# Side-chain changes in a minibinder against ComE operon protein 2

The target is ComE operon protein 2, from a bacterium of the Terrabacteria group.

Target sequence: MQKRIPWDQYFMAQAVLLSLRSTCTRLEVGATIVRDKRIIAGGYNGSVSGDVHCIDEGCYMVNGHCLRTIHAEMNAILQCAKFGIPTENAEIYVTHFPCLQCLKMILQAGIKKVYYLKDYNNHEYTLALLERMEIPYEQVALDPEYFKTLTELPAILSEEKNESNYTDSSEK

The site centres on a helical surface bearing the nonpolar Met74, Ile77, Leu78, Ala81 and Met105, alongside Gln101 and Gln108. Loops border it, one carrying His65, Ile70 and His71, another Gly84 through Glu88.

The binder has 77 residues and meets the site with an N-terminal loop and two helices.

Starting sequence: GDGPNGVMTGADFARMMADIVEDAGDSATEDVLNNTAAIIRALEEMGPDDNPEFRAALDELVREYEEAKRLYDERMQ

Here is the predicted structure of the unmutated complex.
Amino acid sequence: MQKRIPWDQYFMAQAVLLSLRSTCTRLEVGATIVRDKRIIAGGYNGSVSGDVHCIDEGCYMVNGHCLRTIHAEMNAILQCAKFGIPTENAEIYVTHFPCLQCLKMILQAGIKKVYYLKDYNNHEYTLALLERMEIPYEQVALDPEYFKTLTELPAILSEEKNESNYTDSSEK
Amino acid sequence: GDGPNGVMTGADFARMMADIVEDAGDSATEDVLNNTAAIIRALEEMGPDDNPEFRAALDELVREYEEAKRLYDERMQ
């Protein structure tokens, strides 16, 4: 019997998919904001609307960071502000542990739990802030067993192409 | 946030960013300043041009950014 995917696996995978849209050539980050088991916003690290993207014009890099892009977490929260979507009591799923600036905005937005996939940067102070504010945080490890159907998708597409090439040209 | 029904507005976002930048003060990093500058540009493109609350909040964010940038530039001399 195929197991029903748990919510944490599902929402973290959505954040990973969003990271594939990132316009930063050095680090691909995605974030999903969830309330009452509904995705209310998402974001990836990219240029502001109307600005150039790093993949089109190259990154403006200083000290290993692209200065042209807004962080995924900030973009997701800004989307909520743009469209008047309440963030109070939401949860956030982010592919990389948030930096201090993003964590402060996450807390100010009323977000009550932080899920992350990968550790990133020295975050001792940010962890201390989460602990002091009593905000739960949890690393989510994605279990490949829940994504078996997706890992087979490229083979399915290749089979269709191979079948279309099977036609016997001698009939011409 | 503290808005009606928990709704964050663009003005609320700008005020929260201003507070974050003010808290960083003379310890703001280049990354903090650059992300803040990008956010200011995003808010300028997003905002209702004739909303005084939004304009006031954005102006305050710009002031906090400029002060933090000034302090940063002094440290890097």
């Amino acid at each position: 019997m195929q197991k029903r995917i748990p919510w944490d696996q599902y929402f973290m995978a959505q954040a990973v998919l969003l990271s594939l849209r990132s316009t930063c050539t050095r680090l691909e980050v995605g974030a999903t904001i969830v309330r009452d088991k509904r995705i209310i916003a998402g974001g990836y690290n990219g240029s502001v609307s109307g600005d150039v993207h790093c993949i089109d014009e190259g990154c403006y890099m200083v000290n290993g960071h692209c200065l042209r892009t807004i962080h995924a977490e900030m973009n997701a929260i800004l989307q909520c502000a743009k469209f008047g979507i309440p963030t109070e009591n939401a949860e956030i799923y982010v592919t990389h542990f948030p930096c201090l600036q993003c964590l402060k905005m996450i807390l100010q937005a009323g977000i009550k739990k932080v899920y992350y996939l990968k550790d990133y940067n020295n975050h001792e102070y940010t962890l201390a802030l989460l602990e002091r504010m009593e905000i739960p945080y949890e690393q989510v490890a994605l279990d490949p067993e829940y994504f078996k159907t997706l890992t087979e998708l490229p083979a399915i597409l290749s089979e269709e192409k191979n079948e279309s090439n099977y036609t016997d040209s001698s009939e011409k | 946030g503290d808005g009606p029904n928990g709704v964050m507005t663009g003005a609320d976002f700008a005020r929260m960013m201003a507070d974050i930048v003010e808290d960083a003060g003379d310890s703001a990093t280049e990354d903090v300043l650059n992300n803040t500058a990008a956010i200011i540009r995003a808010l300028e493109e997003m905002g209702p041009d004739d909303n005084p609350e939004f304009r006031a909040a954005l102006d305050e964010l710009v002031r906090e950014y400029e002060e933090a940038k000034r302090l940063y530039d002094e440290r890097m001399q």

Each step makes one change to the parent sequence, meaning the best design so far, and is compared with it. All structures and outcomes here come from computational prediction and assessment of the interface, not from measurement.

## Step 1: D31E

Binder Asp31, in helix 2, rests against target His65. With glutamate there, the model finds binding about as likely as before, and the parent sequence stays. Glu31 leaves His65 and only grazes target His71, suggesting that the exact contact is dispensable.

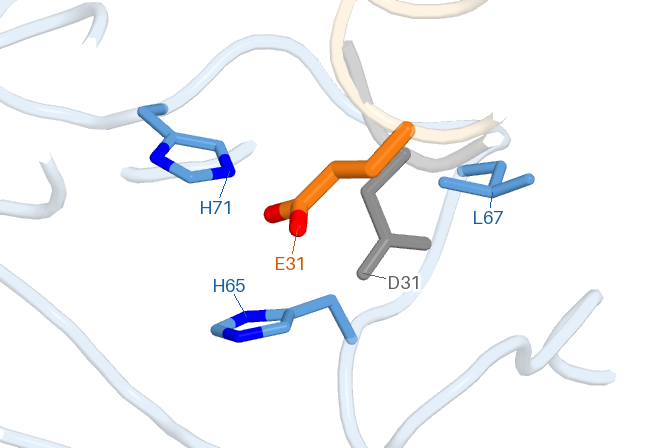
D31E near target His65, Leu67 and His71, with the old side chain gray, the new one orange and target residues blue. Throughout, dashed lines are the polar contacts of just the one model drawn; only those that persist from model to model count as bonds in the text.

## Step 2: A42L

Leucine replaces binder Ala42, a helix 2 residue touching target Val48. The variant is far less likely to bind, by the model. It cannot be placed reliably on the target, perhaps because a space suited to a methyl group cannot hold leucine.

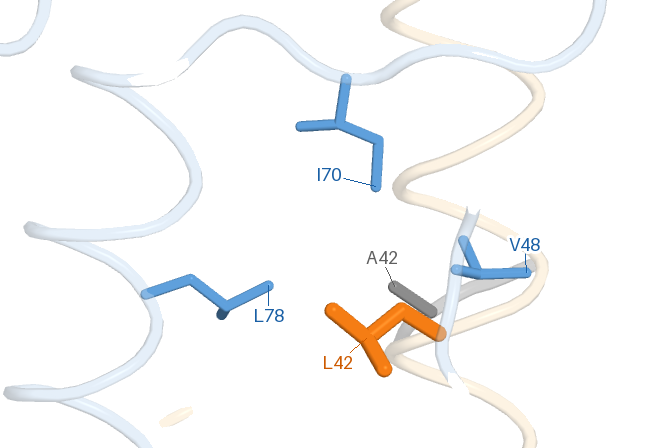
A42L with target Val48, Ile70 and Leu78.

## Step 3: M16H

In helix 1, binder Met16 lies against target Met105 and Gln108. Histidine here makes predicted binding far less likely. No dependable complex emerges, but a rigid, polar ring is plausibly a poor substitute for a flexible, nonpolar chain.

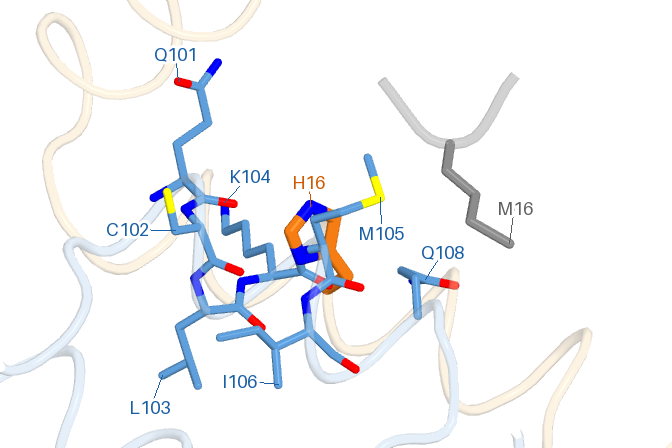
M16H laid onto the parent's pose, near target Lys104, Met105 and Gln108.

## Step 4: D31Q

Binder Asp31, beside target His65, now becomes glutamine. The model rates this design far less likely to bind and leaves its position uncertain. Glutamine is about the size of the tolerated glutamate, so the lost negative charge is the likely cause.

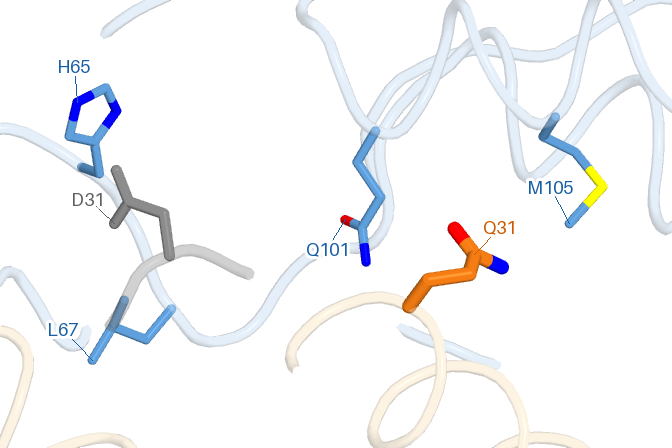
D31Q laid onto the parent's pose, with target His65, Leu67 and Gln101.

## Step 5: F13M

Methionine replaces binder Phe13, which reaches from helix 1 to target Ile77, Leu78, Ala81 and Met105. The computed likelihood of binding falls sharply, and no convincing arrangement is found. Methionine is also hydrophobic, so this patch probably needs the ring's breadth and rigidity.

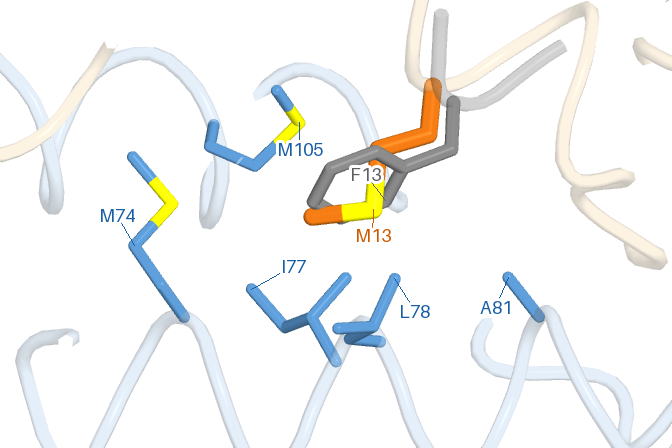
F13M among target Met74, Ile77, Leu78, Ala81 and Met105.

## Step 6: N35Y

Binder Asn35, in helix 2, hydrogen-bonds to target Gln101. With tyrosine in its place, the design is far less likely to bind, by the model. Its placement is unreliable; the large ring may both crowd the site and forfeit the amide's bond.

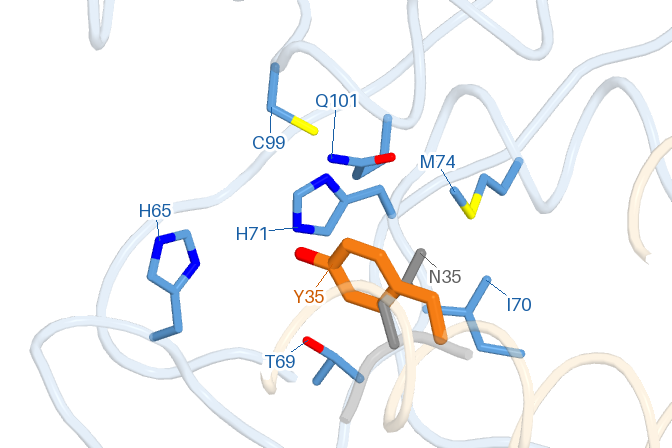
N35Y near target Ile70, His71, Met74 and Gln101.

## Step 7: T9M

Thr9, in the binder's loop, only brushes target Ala81 and is changed to methionine. Binding becomes much less likely in the model, with no trustworthy pose. So faint a contact does not explain the drop, though threonine may help cap the start of helix 1.

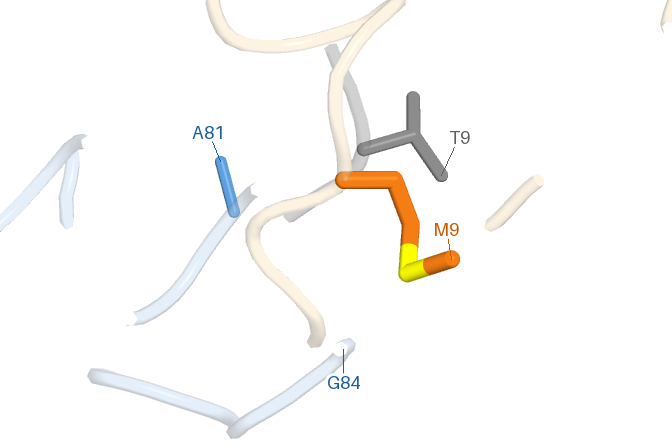
T9M beside target Ala81 and Gly84.

## Step 8: M46I

Isoleucine replaces binder Met46, which leans from helix 2 onto target Leu78 and Lys82. By the model, this variant is far less likely to bind. Its contacts cannot be read with confidence, but the shorter, β-branched side chain may lack methionine's reach and flexibility.

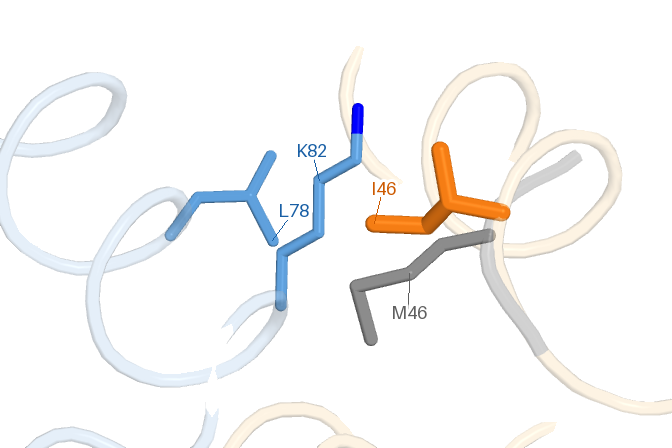
M46I with target Leu78 and Lys82.

## Step 9: R41N

Binder Arg41, in helix 2, forms a salt bridge with target Asp51. Asparagine leaves the predicted chance of binding about level and is not carried forward. Asn41 makes no lasting target contact, while binder Asn35 gains one with target His71. The salt bridge seems to add little, as is common for exposed ion pairs.

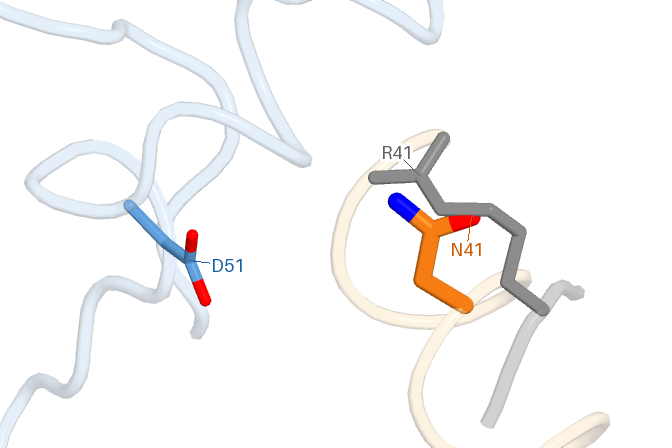
R41N opposite target Asp51.

## Step 10: A38Y

Tyrosine replaces binder Ala38, which sits in helix 2 against target Ile70. The model judges the result less likely to bind. Tyr38 still touches only Ile70, and a new backbone hydrogen bond from binder Gly1 to target Glu88 does not compensate. The ring seems to add bulk without finding new partners.

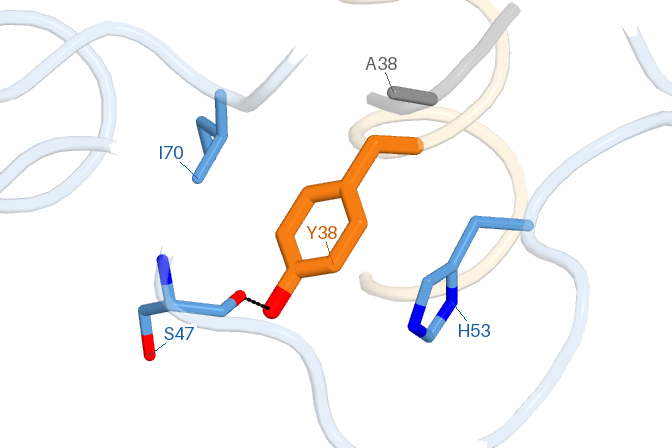
A38Y with target Ser47, His53 and Ile70.

## Step 11: N35Q

Binder Asn35, the hydrogen-bond partner of target Gln101, is lengthened to glutamine. This design is far more likely to bind, by the model, and becomes the parent sequence.

Gln35 keeps the bond to Gln101, rests against target His71 and hydrogen-bonds to that residue's backbone. Binder Phe13 also gains contact with target Met74. The extra methylene probably lets the amide, both a donor and an acceptor, bridge the target's loop and helix.

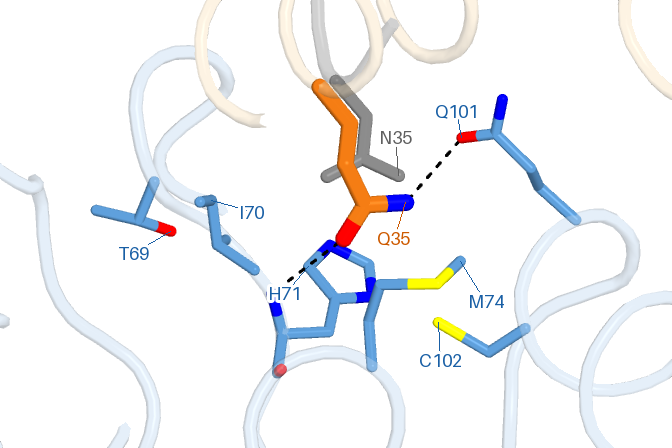
N35Q among target Ile70, His71, Met74 and Gln101.

## Step 12: I39Y

Binder Ile39, in helix 2, nestles against target Ile70 and Met74. Changing it to tyrosine makes modelled binding far less likely.

Tyr39 keeps both partners and adds target Leu78, and the binder's loop gains contacts with target Gly84, Glu88 and Met105. However, binder Gln35 loses its bond to the His71 backbone, while binder Phe13 and Ile20 lose target Ala81 and Met105, respectively. The ring may wedge the helices away from contacts worth more than those it adds.

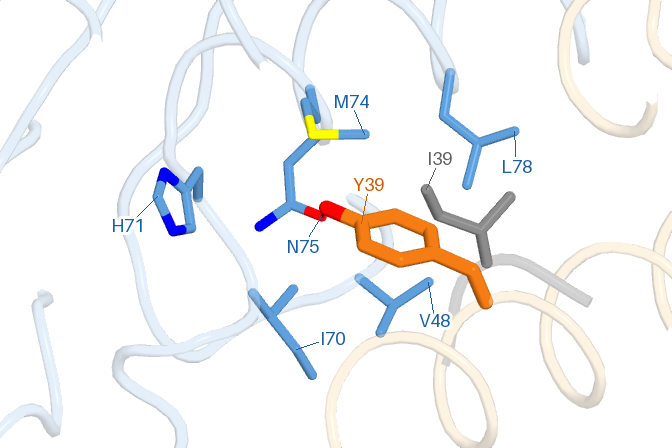
I39Y with target Ile70, His71, Met74 and Leu78.

## Step 13: P4E

Glutamate replaces Pro4, a binder loop residue with no persistent target contact. The model considers the variant far less likely to bind. Glu4 finds no partner either, and binder Met46 loses target Leu78. The contacts hardly explain so large a drop; proline may help hold the loop's shape.

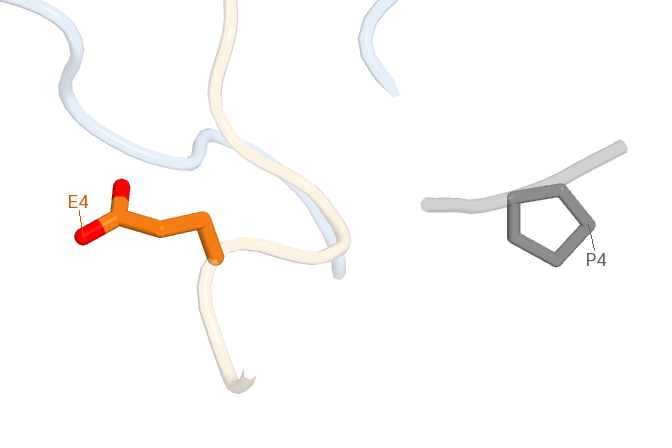
P4E with the parent laid onto the new pose and no target residue close enough to draw.

## Step 14: D2V

Asp2, also in the binder's loop and without a stable target contact, becomes valine. The design is more likely to bind, by the model, so the parent sequence now carries N35Q+D2V.

Val2 settles against target Glu88 and Ala109. Binder Gly6 forms a backbone-to-backbone hydrogen bond with Glu88, and binder Val7 and Met8 pick up target Gly84 and Met105, respectively. Trading a negative charge near Glu88 for a nonpolar group probably lets the loop lie closer.

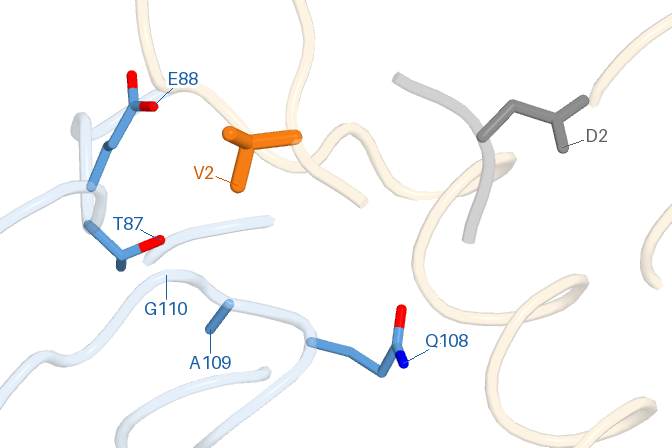
D2V with the parent laid onto the new pose, near target Glu88, Gln108 and Ala109.

## Step 15: R41E

Glutamate reverses the charge of binder Arg41, the salt-bridge partner of target Asp51. Predicted binding is about equally likely, and the parent sequence keeps arginine. Glu41 just skims target Arg68, and binder Ile20 loses target Gln101. As with R41N, the salt bridge appears optional.

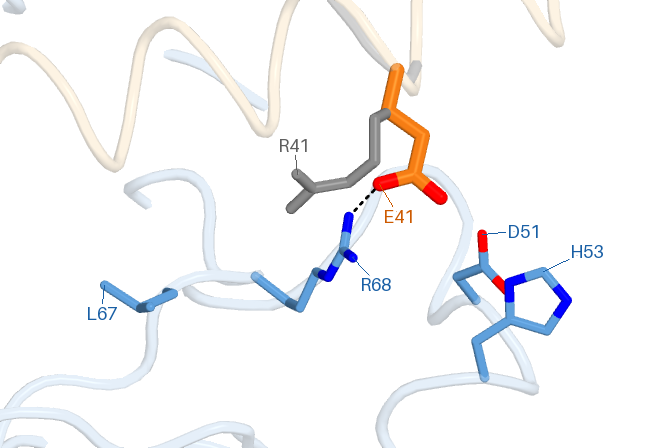
R41E with target Asp51, His53, Leu67 and Arg68.

## Step 16: D31R

Arginine replaces binder Asp31, next to target His65. The design is far less likely to bind in the model, which cannot settle on a pose. With glutamate tolerated and glutamine also costly, this position appears to need a negative charge.

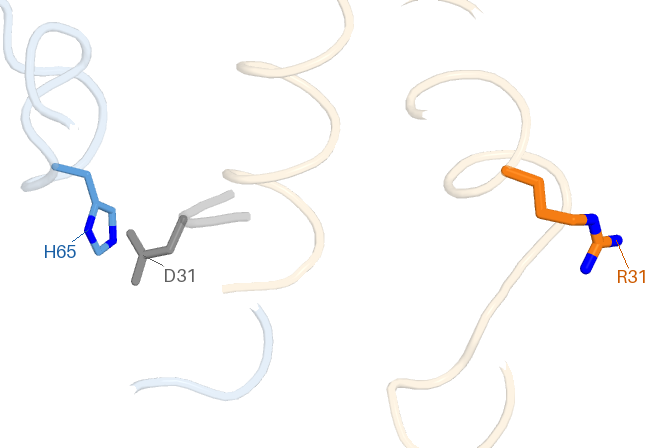
D31R laid onto the parent's pose, beside target His65.

## Step 17: Q35F

In the parent sequence, binder Gln35 touches target Ile70, His71 and Met74 and hydrogen-bonds to Gln101 and the His71 backbone. Phenylalanine here greatly lowers the computed likelihood of binding.

Phe35 contacts target His71, Met74 and Gln101, but its ring cannot make those bonds. Binder Phe13, Met17 and Ile20 also lose target Ala81, Met74 and Gln101, respectively. Together with N35Y, this suggests a site suited to a slim amide.

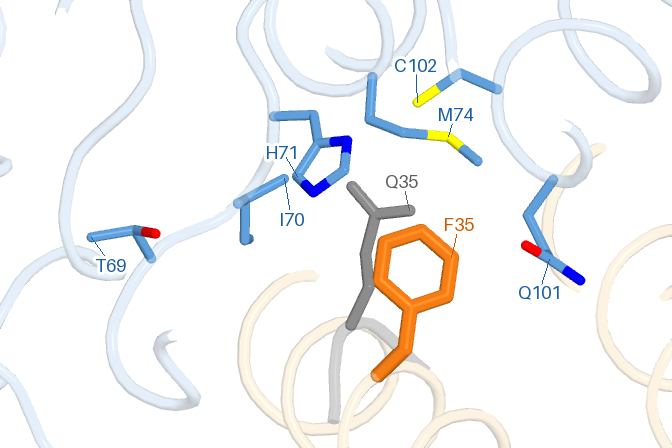
Q35F among target Ile70, His71, Met74 and Gln101.

## Step 18: V7H

Histidine replaces Val7, which lies in the binder's loop against target Gly84 and Pro86. By the model, the variant is less likely to bind.

His7 keeps only Pro86. Binder Gly6 loses its backbone bonds to target Thr87 and Glu88, and binder Met8 trades target Met105 for Ala81. Compact valine probably keeps the two backbones better aligned.

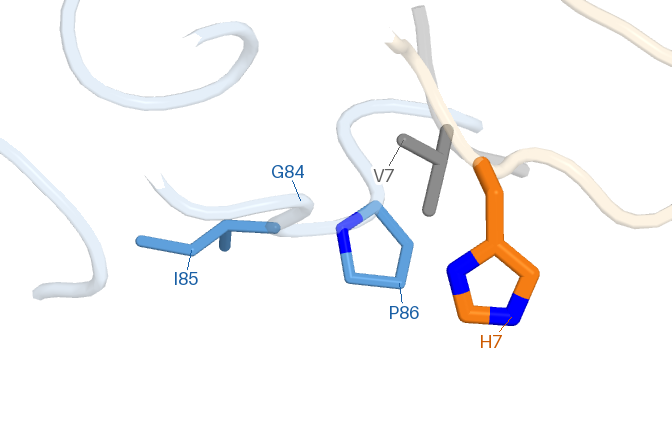
V7H with target Gly84, Ile85 and Pro86.

## The final design: N35Q+D2V

The best design of the series carries N35Q+D2V. By the model it is far more likely to bind than the start, and its interface is predicted with confidence.

Final sequence: GVGPNGVMTGADFARMMADIVEDAGDSATEDVLNQTAAIIRALEEMGPDDNPEFRAALDELVREYEEAKRLYDERMQ

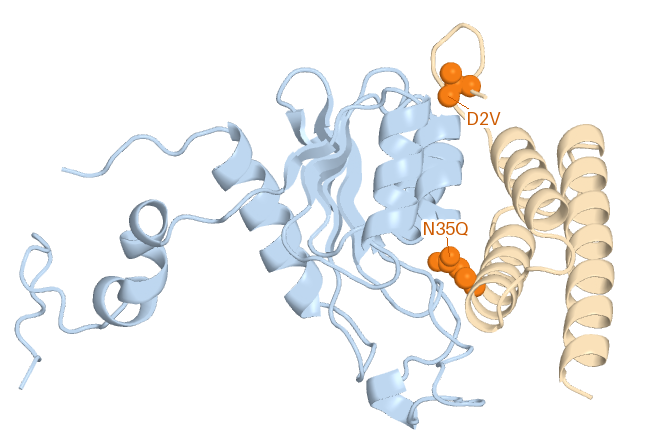
The final complex, with the target pale blue, the binder pale orange and the side chains changed by N35Q+D2V as orange spheres.

## What this target wants from a binder

The predictions favor a hydrophobic face on binder helix 1, with Phe13, Met16, Met17 and Ile20 covering the target surface around Met74 and Met105. Position 13 appears to need a broad ring, and position 16 a flexible, nonpolar chain.

On binder helix 2, they favor glutamine at 35, linking the target's His71 backbone to Gln101, which binder Thr36 also hydrogen-bonds. They prefer an acidic residue at 31, small ones at 38 and 42, isoleucine at 39 and methionine at 46. Position 41 accepts positive, neutral or negative side chains.

In the binder's loop, they favor valine at 2 and 7, with the Gly6 backbone paired against target Thr87 and Glu88. Binder Pro4 and Thr9 are best kept, despite making little or no contact.

The predictions disfavor aromatic rings at binder positions 7, 16, 35, 38 and 39, added bulk at 42, β-branching at 46 and loss of the negative charge at 31.